The target is the Nitrosopumilus output domain-containing protein from a Thermoprotei archaeon.

Target sequence: MAKEKEDLREAVLKAIDYALQLFGESVYRVVYYYCEAKFNVKRDELTDPEKIVCLADCITEIFKGASSFLEEQIISSICRSLNVDRKTLPKGFKEALKKLTAYASGAKP

Starting minibinder sequence: NDELKELIRLFIRRLRRFIRRNRFSRETRRYLRDLVDFLEDVLEMLEEGEEITPQDFVAKLEEFQRREAENN

Co-folded model of the target and the binder:
């Protein structure tokens, strides 16, 4: 039970890393620098549903109209890692992230 | 600063590849090219010896974003 929850949270963090690294290590580091500097949120805190929305804001602010490409990769990566059907998720990026992190943390949606 | 210089160099290369390999709208492509130009300016500051912290970099990026919104 507790170990399974730890595995899911780590799976979310790894899935985000993987999705961002598809665009290059520089994208991965710039996004996390931005999130830490602007919102005081570290990578390790992104499994908190209240803080993961800061990641969404960082991506949108940095990439503007191109953010949808990163958003799709992130959600797909997390869904695959958690074995969640994308169709069960809200269509909005923030709403989908909140539901996935809540599921991984064992909190009610 | 040597780590930040390398990060910015790699980010510029990635962004140029991203623009080339994807079919963005004209507005989005212009924004991404302006972002590349901004990053090149920051890189020049670093090469000239200016001290830029990660927080300073993010603040400069935010100001760039505000200017882009005003000039559209």
């Amino acid at each position: 039970m507790a170990k399974e929850k730890e595995d899911l949270r780590e799976a979310v963090l790894k899935a985000i890393d993987y999705a961002l690294q598809l665009f290059g290590e520089s994208v991965y580091r710039v996004v996390y620098y931005y999130c830490e500097a602007k919102f005081n949120v570290k990578r390790d805190e992104l499994t908190d549903p209240e803080k993961i929305v800061c990641l969404a804001d960082c991506i949108t602010e940095i990439f503007k109209g191109a953010s949808s490409f990163l958003e799709e990769q992130i959600i797909s990566s997390i869904c695959r890692s958690l074995n969640v059907d994308r169709k069960t998720l809200p269509k909005g990026f923030k709403e989908a992230l909140k539901k996935l992190t809540a599921y991984a943390s064992g909190a009610k949606p | 600063n040597d780590e930040l210089k390398e990060l910015i160099r790699l980010f510029i290369r990635r962004l140029r590849r991203f623009i080339r390999r994807n079919r963005f709208s004209r507005e989005t492509r212009r924004y991404l090219r302006d972002l590349v130009d901004f990053l090149e300016d920051v890189l020049e500051m670093l090469e000239e010896g200016e001290e830029i912290t990660p927080q300073d970099f993010v603040a400069k990026l935010e100001e760039f974003q505000r200017r882009e919104a005003e000039n559209n």

Every structure and effect below rests on a prediction model's view of the interface, not on measurement.

The first candidate carries Q65R. In the binder's third helix, Gln65 hydrogen-bonds to target Tyr34 and to the backbone of target Glu61, which it also rests against. The change leaves the binder about as potent as before in predicted binding, so the starting design remains the current lead. Arginine keeps those contacts and adds a salt bridge to Glu61, but its charge sits near target Lys38. Attraction and repulsion may roughly cancel.

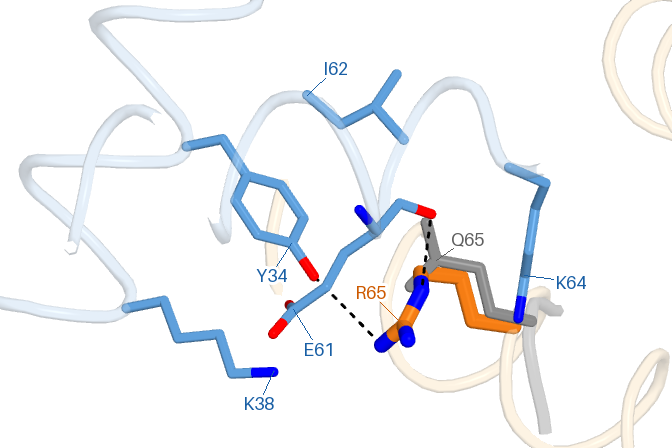
Q65R, with the old side chain in gray, the new one in orange, and target Tyr34, Lys38, Glu61, Ile62 and Lys64 in blue. The close-ups each come from a single predicted structure, whose polar contacts are dashed; only those that persist from model to model count as bonds in the text.

Next, K5E is paired with Q65P. Binder Lys5, in the first helix, has no lasting contact with the target, while Gln65 makes the hydrogen bonds just described. Predicted recognition of the target is poorer than in the current lead. The variant cannot be placed reliably. Proline could well disturb the third helix, though its effect is not separated from the charge reversal.

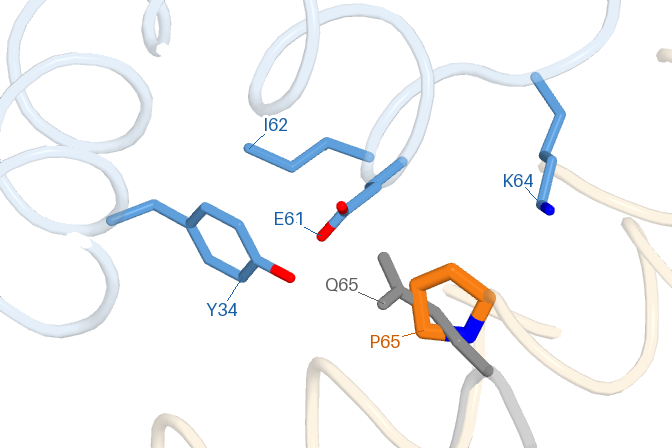
Q65P beside target Tyr34, Glu61, Ile62 and Lys64.

F57Y adds a hydroxyl to a third-helix ring that only grazes target Val30. Under this change, computed affinity goes down. There is no dependable model of the complex, but one possibility is that the hydroxyl lands somewhere too greasy for a polar group.

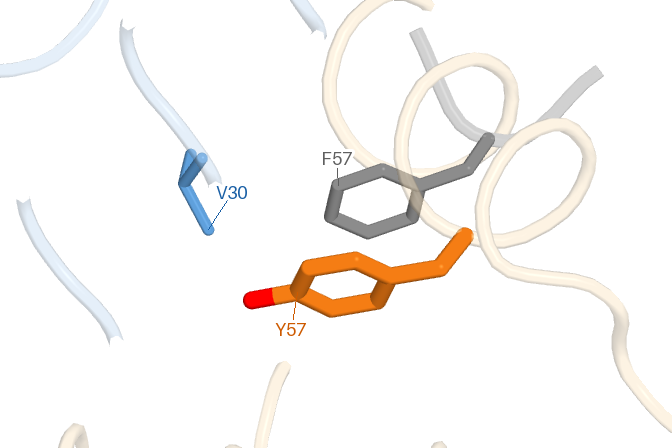
F57Y near target Val30.

Another candidate combines F11V and Q65A. Binder Phe11, in the first helix, lies against target Ser26, Val27, Val30 and Phe63, with a backbone hydrogen bond to Ser26, while Gln65 reaches target Tyr34 and Glu61. The pair is predicted to make the binder less potent at binding. No clear arrangement emerges. Both side chains shrink, so lost packing, lost hydrogen bonds or both could be responsible.

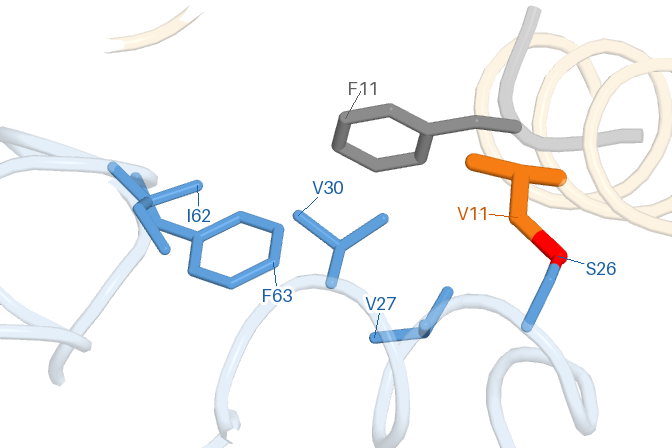
F11V among target Ser26, Val27, Val30, Ile62 and Phe63.

L32F enlarges a second-helix leucine that brushes target Phe63 and Ala66. In this variant, modelled recognition is poorer than in the current lead. Its position on the target is uncertain, so crowding by the rigid ring is only a guess.

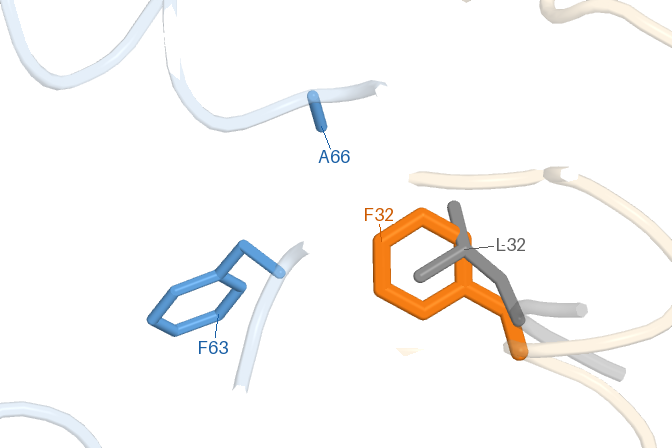
L32F next to target Phe63 and Ala66.

E3D and F24L come together. Binder Glu3, in the first helix, just reaches target Arg29, and the loop residue Phe24 sits on target Ala66 and Phe69. Expected affinity goes down. The new contacts cannot be read with confidence. Leucine may cover that nonpolar patch less well than a ring, although Asp3 could contribute too.

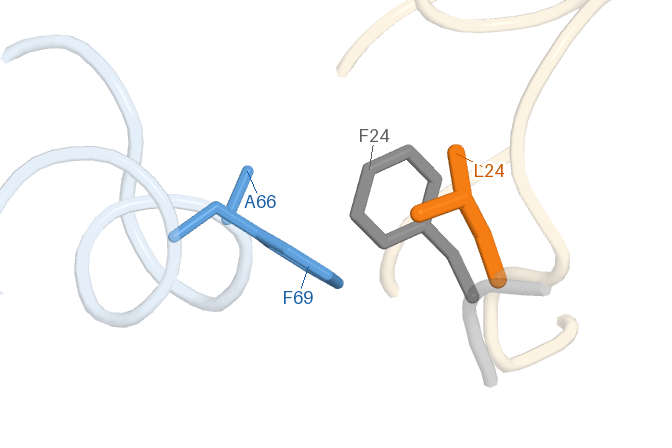
F24L with target Ala66 and Phe69.

L7G removes a first-helix side chain nestled among target Ser26, Arg29, Val30 and Tyr33. This renders the binder less potent in predicted binding, with no trustworthy placement. Glycine offers almost no packing surface and tends to loosen helices, and either could explain the drop.

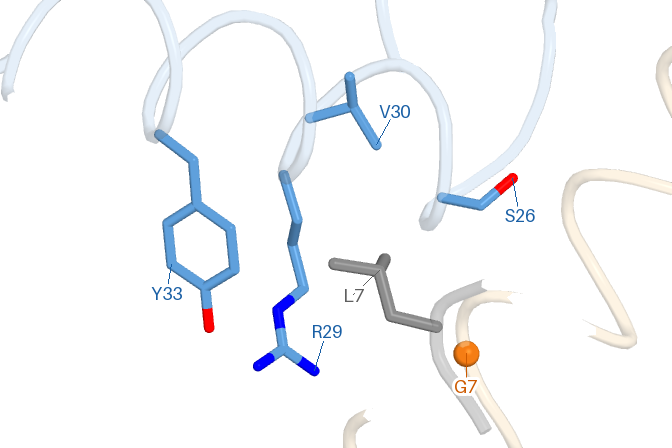
L7G laid onto the earlier design's pose, with target Ser26, Arg29, Val30 and Tyr33.

The next candidate has L35T and E62S. Binder Leu35, in the second helix, skims target Ile62, and binder Glu62, in the third, leans on target Tyr34. Computed recognition falls below that of the current lead. The bound geometry is unresolved. Both replacements are smaller and less inclined to form helices, so either might weaken the bundle or its packing.

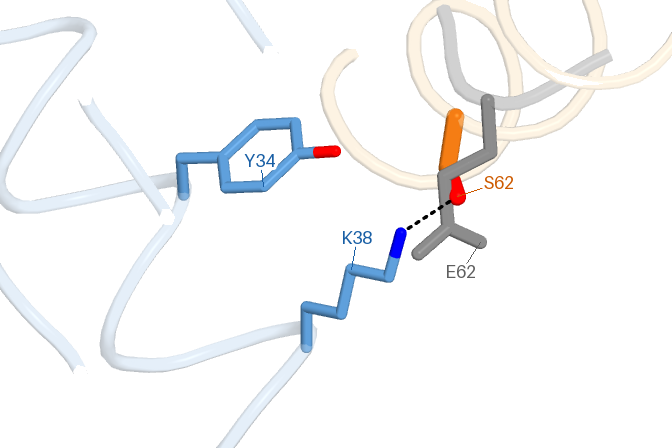
E62S near target Tyr34 and Lys38.

L4M is tried with Q65I. Binder Leu4, in the first helix, makes no consistent target contact, and Gln65 hydrogen-bonds to target Tyr34 and Glu61. Under these changes, predicted affinity goes up sharply, and this candidate becomes the current lead. Met4 likewise has no steady partner, but Ile65 trades the hydrogen bonds for packing against target Tyr34 and Ile62. Binder Pro54 also settles onto target Tyr33, and binder Phe57 onto target Val30. A nonpolar residue at 65 may seat the whole third helix better, though a contribution from Met4 cannot be excluded.

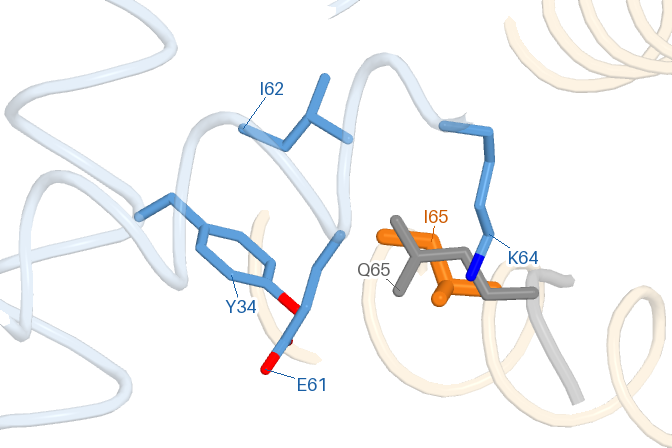
Q65I beside target Tyr34, Glu61, Ile62 and Lys64.

I65L swaps that isoleucine, lying against target Tyr34 and Ile62, for its isomer. The binder becomes far less potent in modelled binding. Leucine touches target Glu61 in place of those two residues. Since Met4 is still present, position 65 matters in its own right, and the likely requirement is shape: isoleucine branches closer to the backbone and seems to fit where an equally greasy leucine does not.

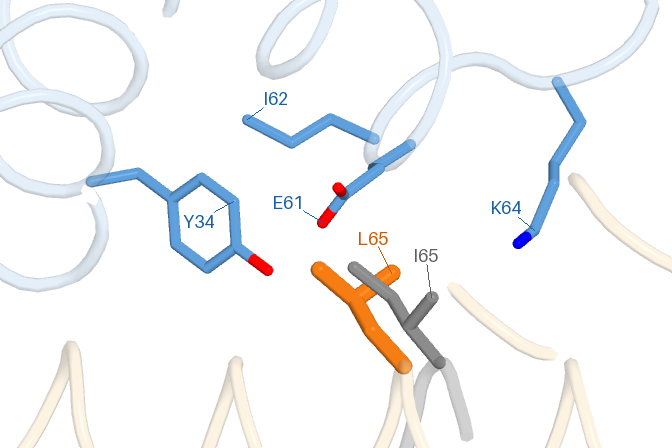
I65L beside target Tyr34, Glu61, Ile62 and Lys64.

E62I replaces a third-helix glutamate that, in the current lead, rests against target Lys38 and forms a salt bridge with it. Predicted recognition is improved, and the change is carried forward. The new isoleucine contacts both target Tyr34 and Lys38. An exposed salt bridge is often worth little, so covering the tyrosine ring and the lysine's hydrocarbon stem is plausibly the better trade.

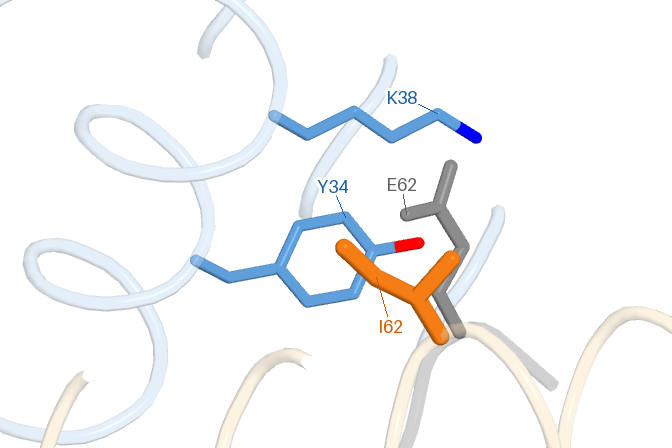
E62I with target Tyr34 and Lys38.

L10F puts a ring at a first-helix position that only lightly meets target Ser26. Computed affinity goes down steeply. Phe10 reaches target Phe23 and Gly24, but binder Leu7 loses target Arg29, and binder Phe11 loses both its packing and its backbone hydrogen bond with Ser26. The added bulk appears to shift the helix, gaining contacts at the cost of more useful ones.

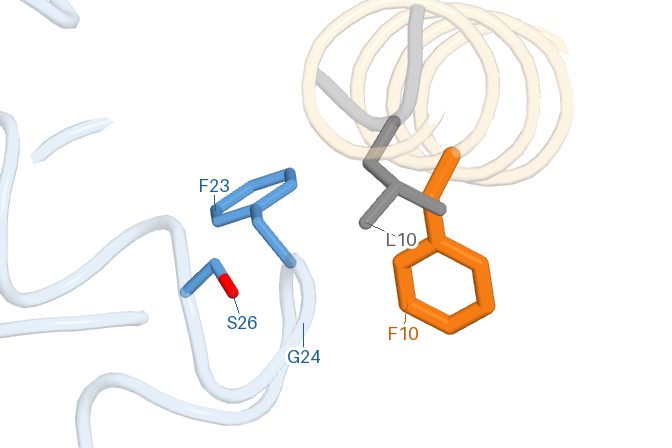
L10F near target Phe23, Gly24 and Ser26.

L35Q and L61V alter two binder leucines, Leu35 at the fringe of target Ile62 and third-helix Leu61 against target Tyr34. Together they are predicted to make binding much weaker. No reliable complex is obtained. Glutamine may bring polarity into the binder's core, or valine may fall short of Tyr34, and this pairing cannot distinguish the two.

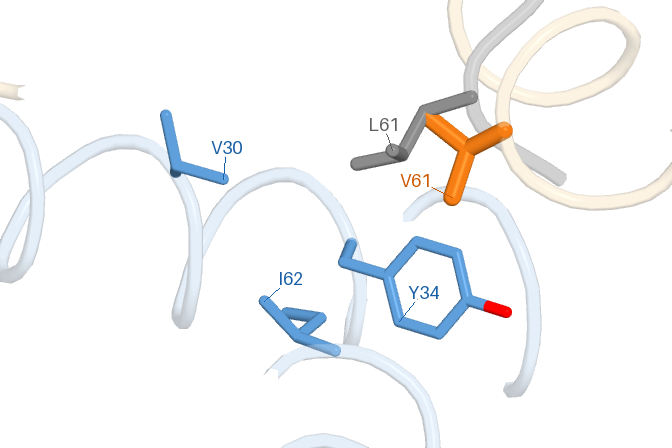
L61V with target Val30, Tyr34 and Ile62.

F18R is combined with N22D. Binder Phe18, in the first helix, covers target Phe23, Ala66 and Phe69, and Asn22 in the following loop also touches Phe69. Modelled recognition is far poorer than in the current lead. The variant finds no convincing placement, probably because charged groups are costly to bury against such a hydrophobic patch, although neither change is tested alone.

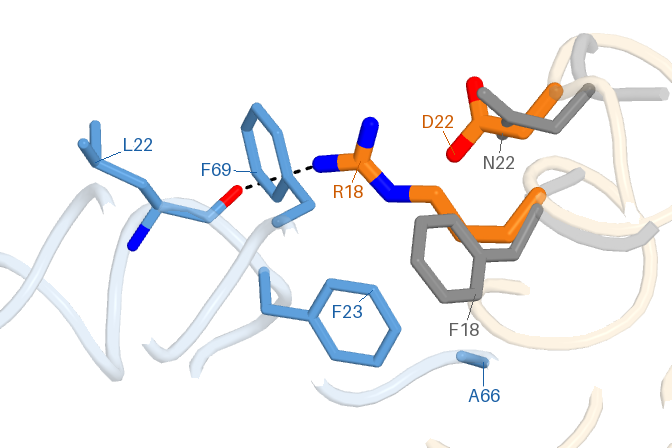
F18R and N22D with target Leu22, Phe23, Ala66 and Phe69.

I62F changes the binder's Ile62, which lies against target Tyr34 and Lys38. Expected affinity goes down by a large margin. Phenylalanine keeps both partners and adds target Ala37, so the contacts alone do not explain the loss. The ring may be too bulky for the helix to sit well.

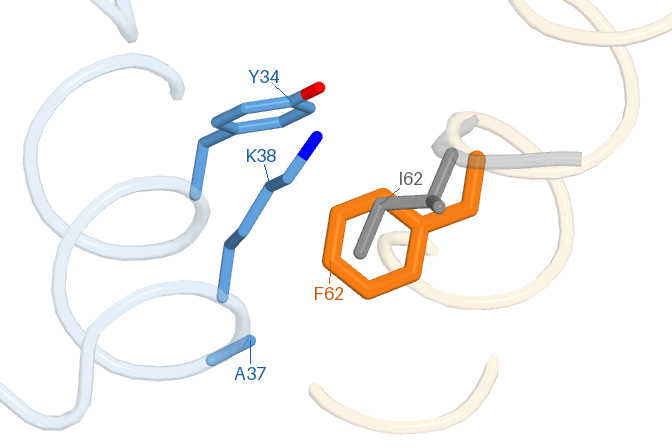
I62F with target Tyr34, Ala37 and Lys38.

F11E and L35A replace binder Phe11, set among target Ser26, Val27, Val30 and Phe63, and Leu35, in marginal contact with target Ile62. The pair renders the binder far less potent in predicted binding, and its position is left undetermined. A carboxylate would suit that largely nonpolar site poorly, while alanine could leave a cavity between the binder's helices.

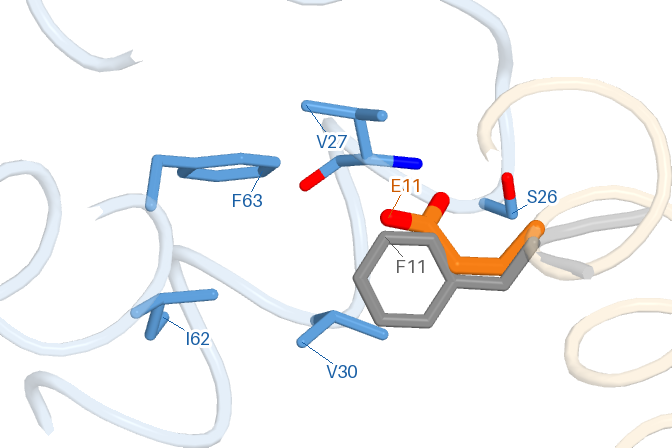
F11E laid onto the earlier design's pose, with target Ser26, Val27, Val30, Ile62 and Phe63.

L7Y and R14K both fall in the first helix. In the current lead, Leu7 contacts target Ser26 and Arg29, and Arg14 lies along target Phe23. Computed recognition is much poorer in this variant. Without a dependable structure the cause stays open: tyrosine may be too large, or lysine may be a poor substitute for arginine's flat guanidinium group beside the ring.

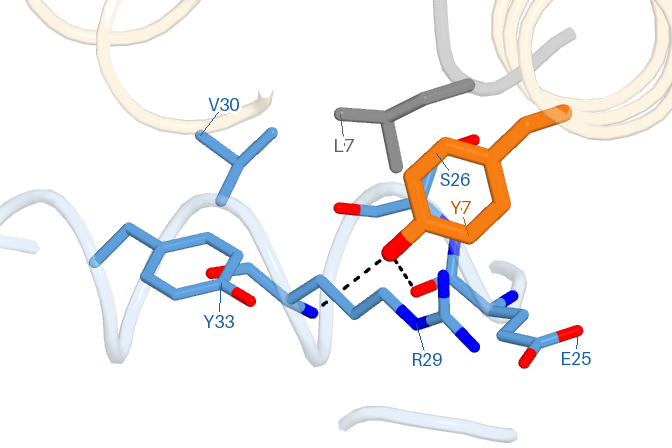
L7Y among target Glu25, Ser26, Arg29, Val30 and Tyr33.

F18W is paired with N22I. Binder Phe18 sits on target Phe23, Ala66 and Phe69, the last of which it shares with binder Asn22. Under these changes, predicted affinity goes up, and both are kept. Trp18 holds on to Phe23 and Ala66, gives up Phe69, and reaches target Phe63 and Leu70, while Ile22 covers Phe69. A larger ring and a nonpolar loop residue seem to fill this hydrophobic patch more completely, though the gain cannot be assigned to either alone.

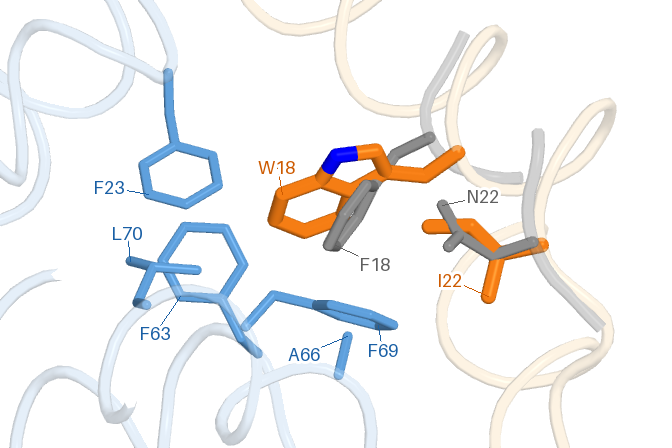
F18W and N22I with target Phe23, Phe63, Ala66, Phe69 and Leu70.

That candidate is the best overall. It carries L4M, F18W, N22I, E62I and Q65I, has a confidently modelled interface, and is predicted to bind far better than the starting design.

Final sequence: NDEMKELIRLFIRRLRRWIRRIRFSRETRRYLRDLVDFLEDVLEMLEEGEEITPQDFVAKLIEFIRREAENN

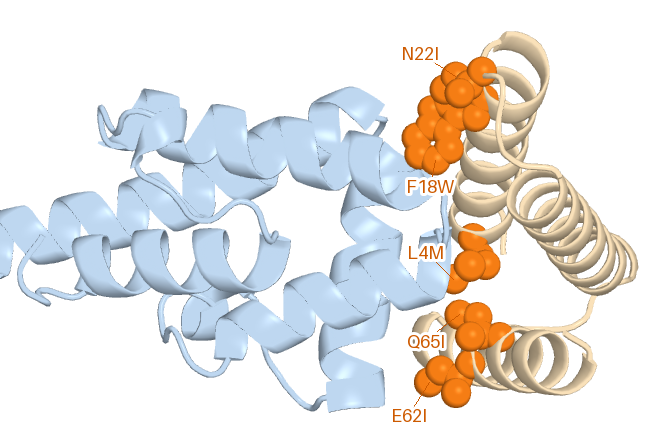
The whole final complex, with the target in pale blue, the binder in pale orange, and side chains that differ from the start as orange spheres.

For this target, the predictions favor closely fitted nonpolar side chains on two neighboring surfaces. Around target Tyr34, the binder's third helix does best with isoleucine at both 62 and 65, supported by Pro54, Phe57, Val58 and Leu61. Shape seems to matter as much as hydrophobicity there, since phenylalanine at 62 and leucine at 65 each fare far worse. On the patch formed by target Phe23, Phe63, Ala66, Phe69 and Leu70, the favored combination is a large aromatic at binder position 18 and a nonpolar residue at 22, beside Phe24.

The best model also retains binder Leu7 and Phe11 against the target helix bearing Ser26 and Val30, with binder Arg14 and Tyr31 hydrogen-bonding to the target's backbone. Of these four, only Leu7 is tested alone, and Tyr31 is never varied.

The predictions argue against glycine at binder position 7 and against enlarging the lightly contacting residues at 10, 32 and 57. Less firmly, because the evidence comes from paired changes, they disfavor charges at 11, 18 and 22, smaller or polar replacements for Leu35, and proline in the third helix.